# Side-chain choices in an antibody against acyl dehydratase

The starting design is an antibody Fv that sits across helices and loops of its target, acyl dehydratase. Structures and binding outcomes here are all computed predictions, not measurements.

Target sequence: MADDDPSSEVGGGRHPGMPVATVGDAAEASLRVTESTIDEFAALSGDENPIHLDESYAAETTFGGRVAHGMIAASVLSAAVAKLPGDIVYRAQDLSFERPVRPGDEVRATAEVVEELSGDRLRAETTARVDEAAVVTGGATVLSLPHGDGAADVQ

Starting design: VH: QVQLVQSGAEVKKPGSSVKVSCKASGGTFSNYYLHWVRQAPGQGLEWMGGIVPEFDLADYNQRFKGRVTITADESTSTAYMELSSLRSEDTAVYYCARQEYDGLRPLGIIYWGQGTLVTVSS VL: DIVMTQTPLSLSVTPGQPASISCRSSQSLVNKYGQNGLHWYLQKPGQSPQLLIYFVSNRASGVPDRFSGSGSGTDFTLKISRVEAEDVGVYYCMQRRSNPATFGQGTKLEIK

Computed backbone of the complex, before any changes:
Amino acid sequence: MADDDPSSEVGGGRHPGMPVATVGDAAEASLRVTESTIDEFAALSGDENPIHLDESYAAETTFGGRVAHGMIAASVLSAAVAKLPGDIVYRAQDLSFERPVRPGDEVRATAEVVEELSGDRLRAETTARVDEAAVVTGGATVLSLPHGDGAADVQ
Amino acid sequence: QVQLVQSGAEVKKPGSSVKVSCKASGGTFSNYYLHWVRQAPGQGLEWMGGIVPEFDLADYNQRFKGRVTITADESTSTAYMELSSLRSEDTAVYYCARQEYDGLRPLGIIYWGQGTLVTVSS
Amino acid sequence: DIVMTQTPLSLSVTPGQPASISCRSSQSLVNKYGQNGLHWYLQKPGQSPQLLIYFVSNRASGVPDRFSGSGSGTDFTLKISRVEAEDVGVYYCMQRRSNPATFGQGTKLEIK
């Protein structure tokens, strides 16, 4: 937002809208993390920390082997959030990294709407797990906008 | 100063299991990688696996393929190695050993337990 | 698995003379940063192993400077410039380039 006037919601031109998603709505996504996944993320992001990429280096660390970038697991939260009802626009995300993810792990993310905020915003609790253990926790603030035409149904 | 004290010698029958303990004292436990290494009589050293105690996150030598389980209990600063479906070839001294660091720089495996003799005989 | 091959498997050395132990890996041990994950251990009679050299050439704390390590890639050497009676035992090279970590067969050093 380059200018403070894009939200010309001051005045009577915009009614309080209901988000499409509501409290209790949930969605999930998963990703199997492979060595290829990690290599691709490093290339995409530029995060080439050897703990993620170099088996010999990683084996000598306190982790004893390669670990995925924490942001890979966090990215699966985004996929889960995107599956909530409505056109989802990300506004904020907090994250806590609880456990490492290893090559071969399947990350399963869930997003659940837990609170309606002012405007069209929602808060969703977001958690990524490997098996039963949380690897990333946090919350997302999103907009859940109505679909304006048939374009959203292409999904 | 770090000390690793292992449980005592055991005599086992083939087909049974053994669980060897390794209690750490004299330093932090949770953030140091702990190795398990065995040595059959008159033979060399064989790496079995290791563990990141903070996360109970273990690595295994696939040679043991589902027979070994490595765990840690932070509250007691104790690691465990359980080897199941014992065979006579599993007769060995089993060591725990701690990976050391200077900041982020690894320094090799410096502190070793005294070893636990496990004898498997019919 | 990376196979580690030591030669010789046995040495008998007169005190004060040099000794040299070779360790060869079936694959290069170098990582992307030029580090070689090759380490040397000594197991004295009746004792647990002890670290001598880490990352090819770095002596562990308390290890005398008569011990030195060298090499890169697949070929590594441990040298003892002047063997002393306390050096008796079995020497192992060990790689941590990849899991499983593997050791050489050991080289038994004895005093003549």
């Amino acid at each position: 937002m380059a200018d403070d006037d894009p939200s010309s919601e001051v005045g009577g031109g915009r009614h309080p809208g209901m988000p499409v998603a509501t409290v209790g709505d949930a969605a999930e996504a998963s990703l199997r993390v492979t060595e290829s996944t990690i290599d691709e993320f490093a290339a995409l992001s530029g995060d080439e920390n050897p703990i993620h990429l170099d088996e010999s280096y990683a084996a000598e660390t306190t982790f004893g082997g390669r670990v995925a970038h924490g942001m890979i697991a966090a990215s699966v939260l985004s996929a889960a959030v995107a599956k909530l009802p409505g056109d989802i626009v990300y506004r904020a995300q907090d994250l806590s990294f609880e456990r490492p993810v290893r090559p071969g792990d399947e990350v399963r993310a869930t997003a659940e709407v837990v609170e309606e905020l002012s405007g069209d915003r929602l808060r969703a609790e977001t958690t990524a797990r490997v098996d039963e253990a949380a690897v990333v926790t946090g919350g997302a603030t999103v907009l859940s906008l109505p679909h304006g035409d048939g374009a959203a149904d292409v999904q | 100063q770090v000390q690793l004290v292992q449980s005592g010698a055991e005599v086992k029958k083939p087909g049974s299991s053994v669980k060897v303990s390794c209690k750490a004292s004299g330093g932090t436990f949770s953030n140091y990688y702990l190795h398990w290494v065995r040595q059959a009589p008159g033979q060399g050293l064989e790496w079995m696996g290791g563990i990141v105690p903070e996360f109970d996150l273990a690595d295994y030598n696939q040679r043991f393929k589902g027979r070994v389980t490595i765990t840690a209990d932070e509250s007691t600063s104790t690691a465990y190695m359980e080897l199941s479906s014992l065979r006579s070839e599993d007769t060995a001294v089993y060591y725990c050993a701690r990976q050391e660091y200077d900041g982020l720089r690894p320094l090799g495996i410096i502190y070793w337990g005294q070893g636990t003799l496990v004898t498997v005989s019919s | 698995d990376i196979v580690m091959t030591q030669t010789p498997l046995s040495l008998s050395v007169t005190p004060g003379q040099p000794a040299s132990i070779s360790c060869r890996s079936s694959q290069s041990l170098v990582n992307k940063y030029g580090q070689n994950g090759l380490h040397w251990y000594l197991q004295k009679p009746g004792q647990s192993p002890q670290l001598l050299i880490y990352f090819v050439s770095n002596r562990a704390s308390g290890v005398p400077d008569r011990f030195s390590g060298s090499g890169s890639g697949t070929d590594f050497t441990l040298k003892i410039s002047r063997v002393e009676a306390e050096d008796v035992g079995v020497y192992y090279c060990m790689q941590r380039r990849s899991n499983p970590a593997t050791f050489g067969q050991g080289t038994k050093l004895e005093i003549k």

Numbering runs sequentially along each chain. Heavy-chain Tyr33, Val52 and Tyr101 cover the target loop from Thr61 to Gly64, while heavy-chain Phe55, Leu57 and Asp59 meet target Arg99, Pro100 and Arg102. The light chain lies along target Pro50 to Glu60, and both chains touch that glutamate. Each candidate is built on the running best and compared with it.

## Heavy-chain Asp59Leu/Tyr101His

Problem: Is this binder improved by heavy-chain Asp59Leu/Tyr101His?

Solution: It appears not; predicted binding worsens. Heavy-chain Asp59 forms a salt bridge with target Arg102, and heavy-chain Tyr101 hydrogen-bonds to the backbone of target Thr61 and Thr62. Leucine cannot pair with a charge, but the candidate cannot be placed reliably, and neither replacement can be blamed alone.

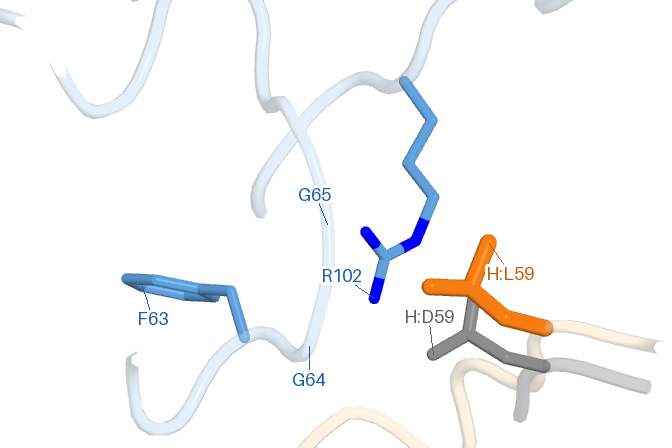
Heavy-chain Asp59Leu, with the old side chain gray, the new one orange, and target Phe63, Gly64 and Arg102 blue. Dashes in these pictures mark polar contacts in a single prediction; the description keeps to bonds found in a majority of the models.

## Heavy-chain Tyr33Arg

Problem: Say we engineer heavy-chain Tyr33Arg into the binder. Gain, loss, or no real change in binding?

Solution: A predicted loss. The tyrosine rests against target Phe63 and Gly64. Arginine's placement is uncertain, but a charged group plausibly suits this uncharged patch poorly.

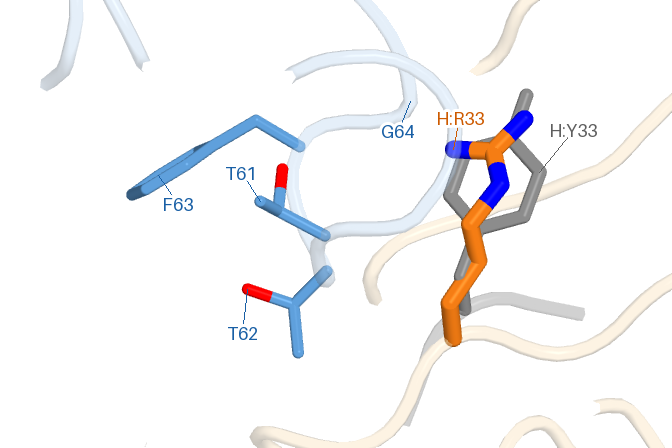
Heavy-chain Tyr33Arg beside target Thr61 to Gly64.

## Heavy-chain Tyr33Lys

Problem: What is the expected binding outcome of heavy-chain Tyr33Lys?

Solution: Probably greatly diminished binding, so the start remains the running best. No dependable structure emerges. Like arginine, lysine trades the ring against target Phe63 for a flexible, positive chain that is likely costly to bury.

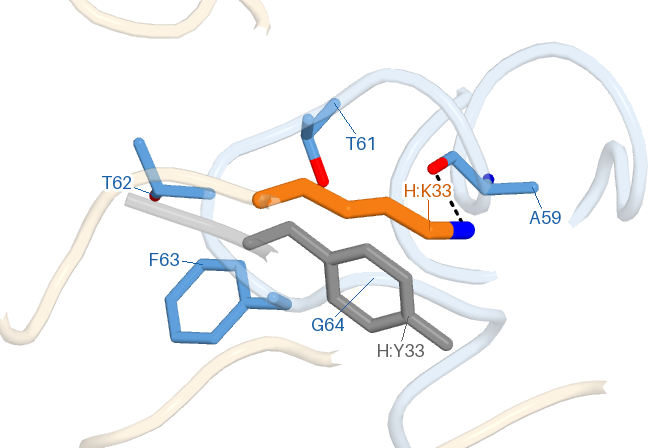
Heavy-chain Tyr33Lys with target Ala59 and Thr61 to Gly64.

## Light-chain Arg97Tyr

Problem: Is this binder improved by light-chain Arg97Tyr?

Solution: It appears so in the prediction, and the replacement is kept. Arginine lies against target Ser56, their backbones joined by a hydrogen bond. Tyrosine keeps the packing without that bond. The contacts alone do not explain the gain, though a rigid ring may fit this helix surface better.

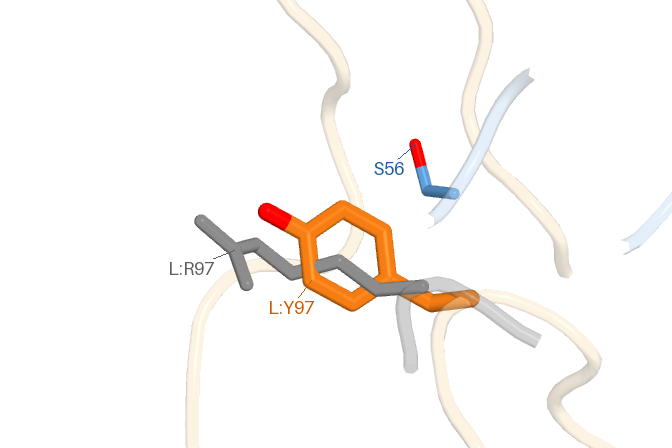
Light-chain Arg97Tyr beside target Ser56.

## Heavy-chain Phe55Ile

Problem: Say we introduce heavy-chain Phe55Ile. Gain, loss, or no real change?

Solution: A large predicted loss, so phenylalanine stays. It lies against target Arg99 and Pro100, and its backbone hydrogen-bonds to that arginine. The new arrangement is unresolved, but a shorter, branched side chain probably cannot supply the flat face that arginine and proline often favor.

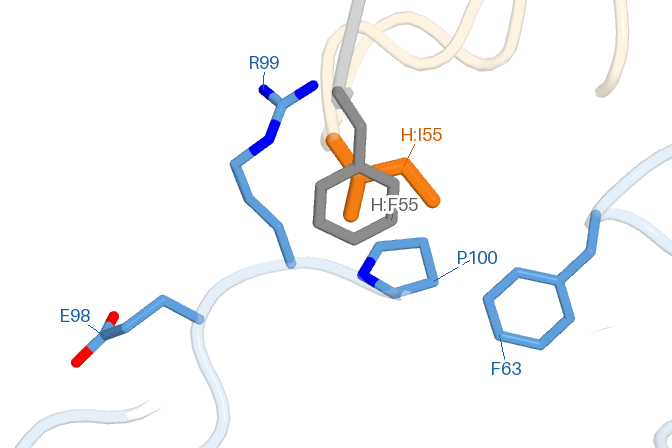
Heavy-chain Phe55Ile with target Phe63, Glu98, Arg99 and Pro100.

## Light-chain Tyr33Gln

Problem: What is the expected binding outcome of light-chain Tyr33Gln?

Solution: Probably improved binding, and this becomes the running best. Tyrosine touches target Pro50 and Asp54. Glutamine keeps the proline contact, reaches target Tyr57 and hydrogen-bonds to the aspartate, suggesting that its amide suits the carboxylate. Elsewhere, light-chain Lys32 gains a hydrogen bond to the backbone of target Leu53, and the backbone of light-chain Tyr97 gains one to target Ser56.

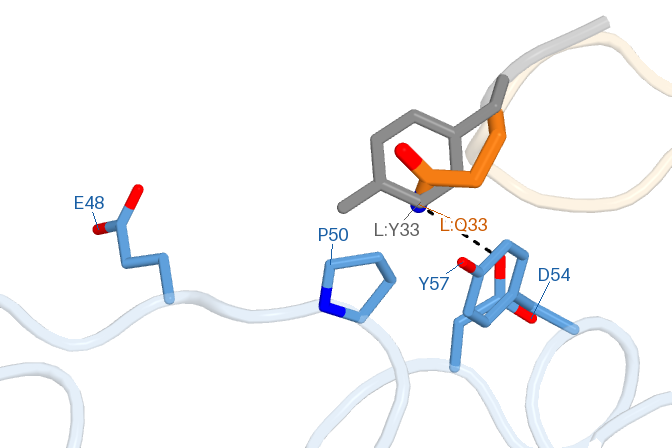
Light-chain Tyr33Gln with target Pro50, Asp54 and Tyr57.

## Heavy-chain Phe55Trp/light-chain Gln33Tyr

Problem: Is this binder improved by heavy-chain Phe55Trp/light-chain Gln33Tyr?

Solution: It appears not; modelled binding weakens, and both are dropped. Tryptophan keeps phenylalanine's contacts and adds target Phe63. The returning tyrosine gives up target Asp54 and Tyr57, while light-chain Lys32 loses its bond to target Leu53 and its packing against Asp54. Undoing a favorable replacement could explain the decline, leaving tryptophan's own effect unknown.

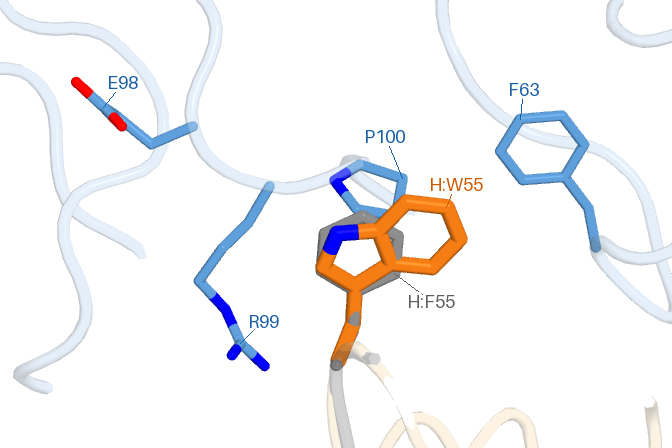
Heavy-chain Phe55Trp with target Phe63, Arg99 and Pro100.

## Heavy-chain Leu57Val/light-chain Gln33Tyr

Problem: Say we build in heavy-chain Leu57Val/light-chain Gln33Tyr. Gain, loss, or no real change?

Solution: A large computed loss, and neither is kept. The leucine touches target Arg102, and the glutamine hydrogen-bonds to target Asp54. This candidate yields no trustworthy structure. Since the same sequence with leucine does, the shorter valine probably adds to the cost of losing glutamine.

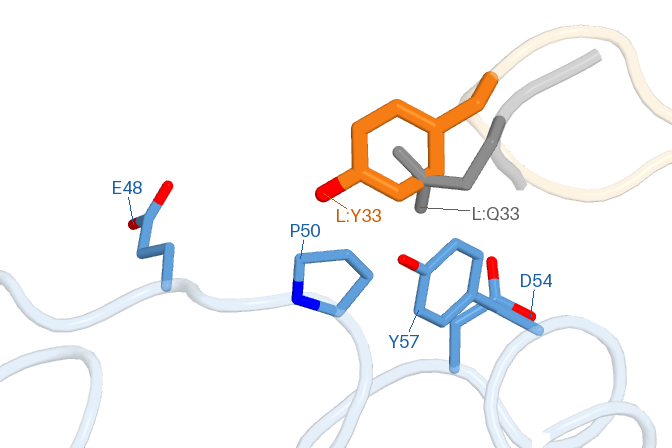
Light-chain Gln33Tyr with target Pro50, Asp54 and Tyr57.

## Heavy-chain Tyr101Glu

Problem: What is the expected binding outcome of heavy-chain Tyr101Glu?

Solution: Probably unchanged binding, so tyrosine stays. Glutamate still lies against target Thr61 and Thr62, but hydrogen-bonds only to the latter's backbone. Heavy-chain Tyr33 also picks up target Thr62. The ring seems dispensable when similar contacts survive.

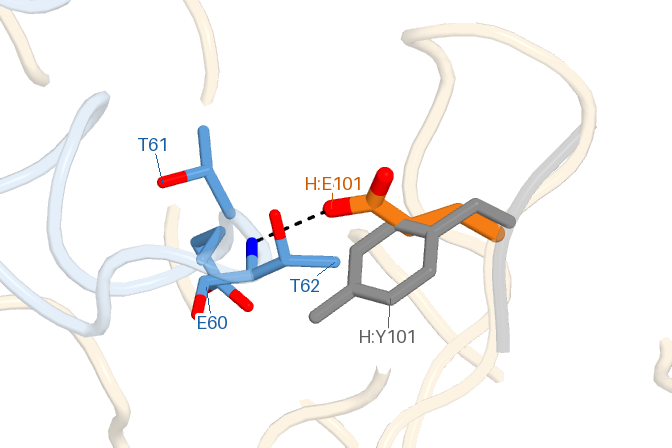
Heavy-chain Tyr101Glu with target Glu60, Thr61 and Thr62.

## Light-chain Tyr97Phe

Problem: Is this binder improved by light-chain Tyr97Phe?

Solution: It appears not; predicted binding is about the same, and the running best stands. Both residues rest on target Ser56 and hydrogen-bond to it through their backbone. Tyrosine's hydroxyl therefore seems to contribute little.

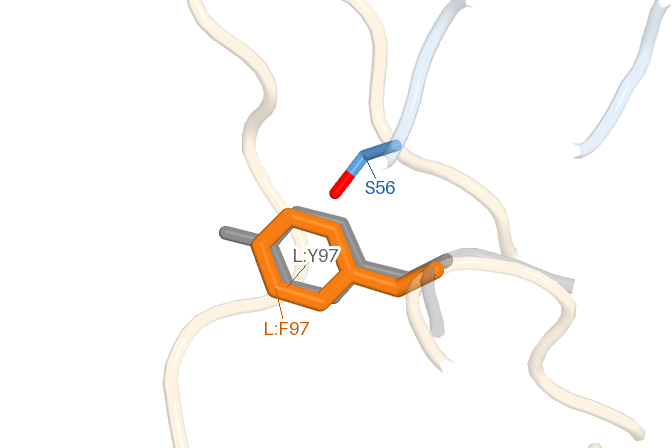
Light-chain Tyr97Phe beside target Ser56.

## Heavy-chain Tyr33Leu/light-chain His39Arg

Problem: Say we engineer in heavy-chain Tyr33Leu/light-chain His39Arg. Gain, loss, or no real change?

Solution: No real change is predicted, and the pair is not carried forward. Leucine keeps target Gly64 and adds Glu60, while arginine turns histidine's hydrogen bond with that glutamate into a salt bridge. Heavy-chain Gln99 and Tyr101 gain bonds to the glutamate's backbone, but Tyr101 loses its bond to target Thr62, and light-chain Arg96 stops packing against target Ala59. Gains and losses may cancel.

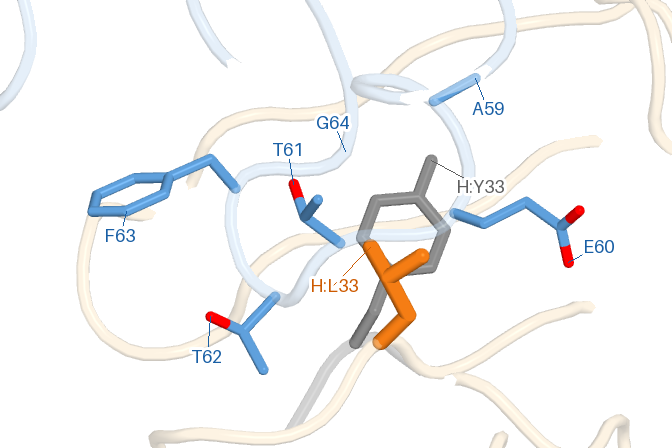
Heavy-chain Tyr33Leu with target Ala59 to Gly64.

## Light-chain Tyr97Leu

Problem: What is the expected binding outcome of light-chain Tyr97Leu?

Solution: Probably much weaker binding, so tyrosine remains. Leucine still touches target Ser56 but loses the backbone hydrogen bond. That bond is unlikely to be the whole story, since tyrosine outranks arginine even without it. With phenylalanine matching tyrosine, the shared advantage appears to be an aromatic ring.

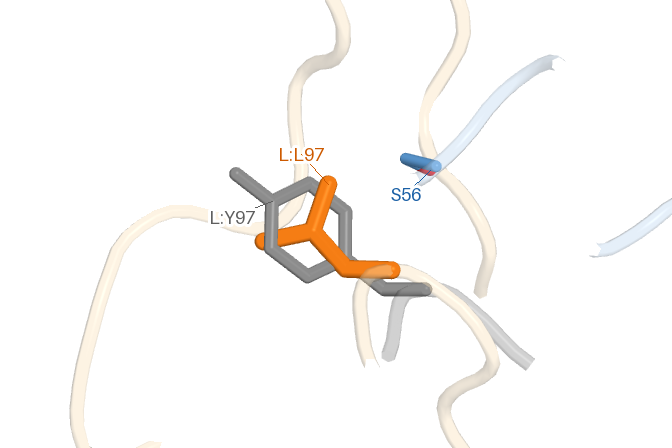
Light-chain Tyr97Leu beside target Ser56.

## Heavy-chain Val52Asn

Problem: Is this binder improved by heavy-chain Val52Asn?

Solution: It appears so; predicted binding strengthens, giving a new running best. Valine touches target Phe63, whereas asparagine meets target Thr62 and hydrogen-bonds to its backbone. Heavy-chain Tyr101 loses its own bond there, but heavy-chain Tyr33 and Phe55 both gain contact with target Phe63. A small amide may satisfy the loop's backbone while neighboring rings cover the nonpolar surface.

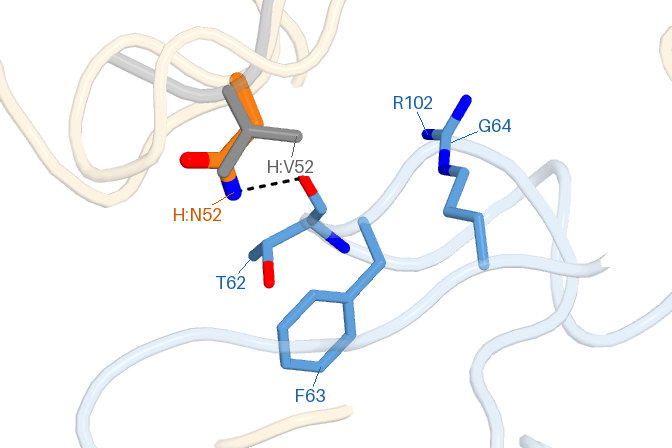
Heavy-chain Val52Asn with target Thr62, Phe63, Gly64 and Arg102.

## Heavy-chain Asn52Arg

Problem: Say we introduce heavy-chain Asn52Arg. Gain, loss, or no real change?

Solution: A predicted loss, so asparagine is retained. Arginine still touches and hydrogen-bonds to target Thr62, but no longer to its backbone, and heavy-chain Leu57 loses contact with target Pro100. The long, charged side chain may disturb the local fit.

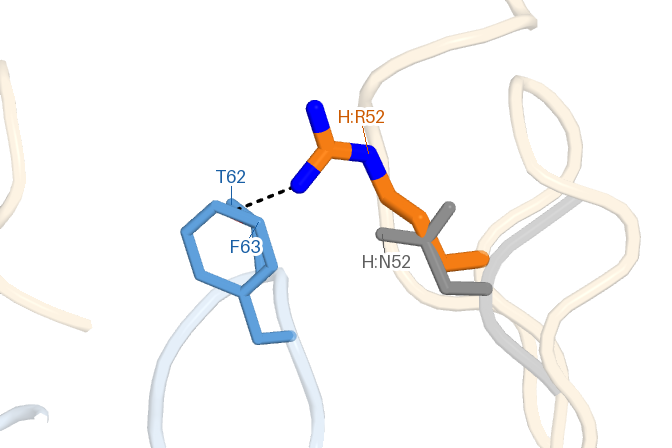
Heavy-chain Asn52Arg with target Thr62 and Phe63.

## Heavy-chain Pro106Ala/light-chain Gly37Ser

Problem: What is the expected binding outcome of heavy-chain Pro106Ala/light-chain Gly37Ser?

Solution: Probably improved binding, and both are kept. Alanine rests against target Glu60 as proline does. Glycine only grazes that glutamate, and serine just brushes it and target Ser56. Some packing elsewhere disappears, including heavy-chain Tyr33 against target Phe63. These contacts do not explain the gain. Both replacements alter backbone flexibility, which might help the loops settle, but neither earns separate credit.

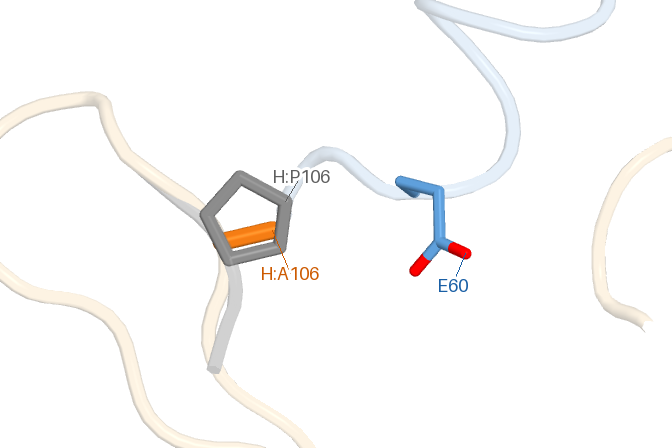
Heavy-chain Pro106Ala beside target Glu60.

## The resulting design

The overall best carries heavy-chain Val52Asn/Pro106Ala and light-chain Tyr33Gln/Gly37Ser/Arg97Tyr. Its predicted binding is far better than the start's, and its interface is modelled with confidence.

Final sequence: VH: QVQLVQSGAEVKKPGSSVKVSCKASGGTFSNYYLHWVRQAPGQGLEWMGGINPEFDLADYNQRFKGRVTITADESTSTAYMELSSLRSEDTAVYYCARQEYDGLRALGIIYWGQGTLVTVSS VL: DIVMTQTPLSLSVTPGQPASISCRSSQSLVNKQGQNSLHWYLQKPGQSPQLLIYFVSNRASGVPDRFSGSGSGTDFTLKISRVEAEDVGVYYCMQRYSNPATFGQGTKLEIK

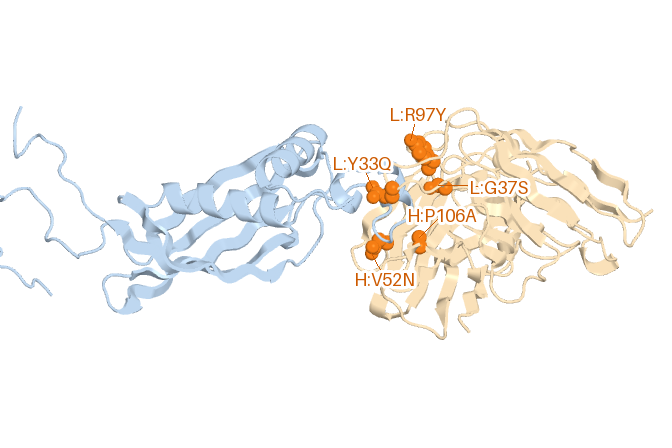
The whole final complex, with the target pale blue, the binder pale orange, and side chains that differ from the start as orange spheres.

## What this target wants from a binder

Along target Pro50 to Tyr57, the predictions favor glutamine at light-chain 33, hydrogen-bonding to Asp54, and an aromatic ring at light-chain 97, against Ser56. At target Thr62, they favor a small amide at heavy-chain 52, while heavy-chain 101 accepts tyrosine or glutamate.

Around target Arg99 to Arg102, they favor keeping the ring of heavy-chain Phe55. Heavy-chain Leu57 and the salt-bridging Asp59 also look worth keeping, though that evidence comes from paired replacements. Target Glu60 takes hydrogen bonds from light-chain His39 and heavy-chain Gln99, and the small heavy-chain Ala106 and light-chain Ser37 are favored nearby as a pair.

The predictions argue against long, positive side chains at heavy-chain 33 and 52, and against swapping the rings at heavy-chain 55 or light-chain 97 for branched aliphatic groups.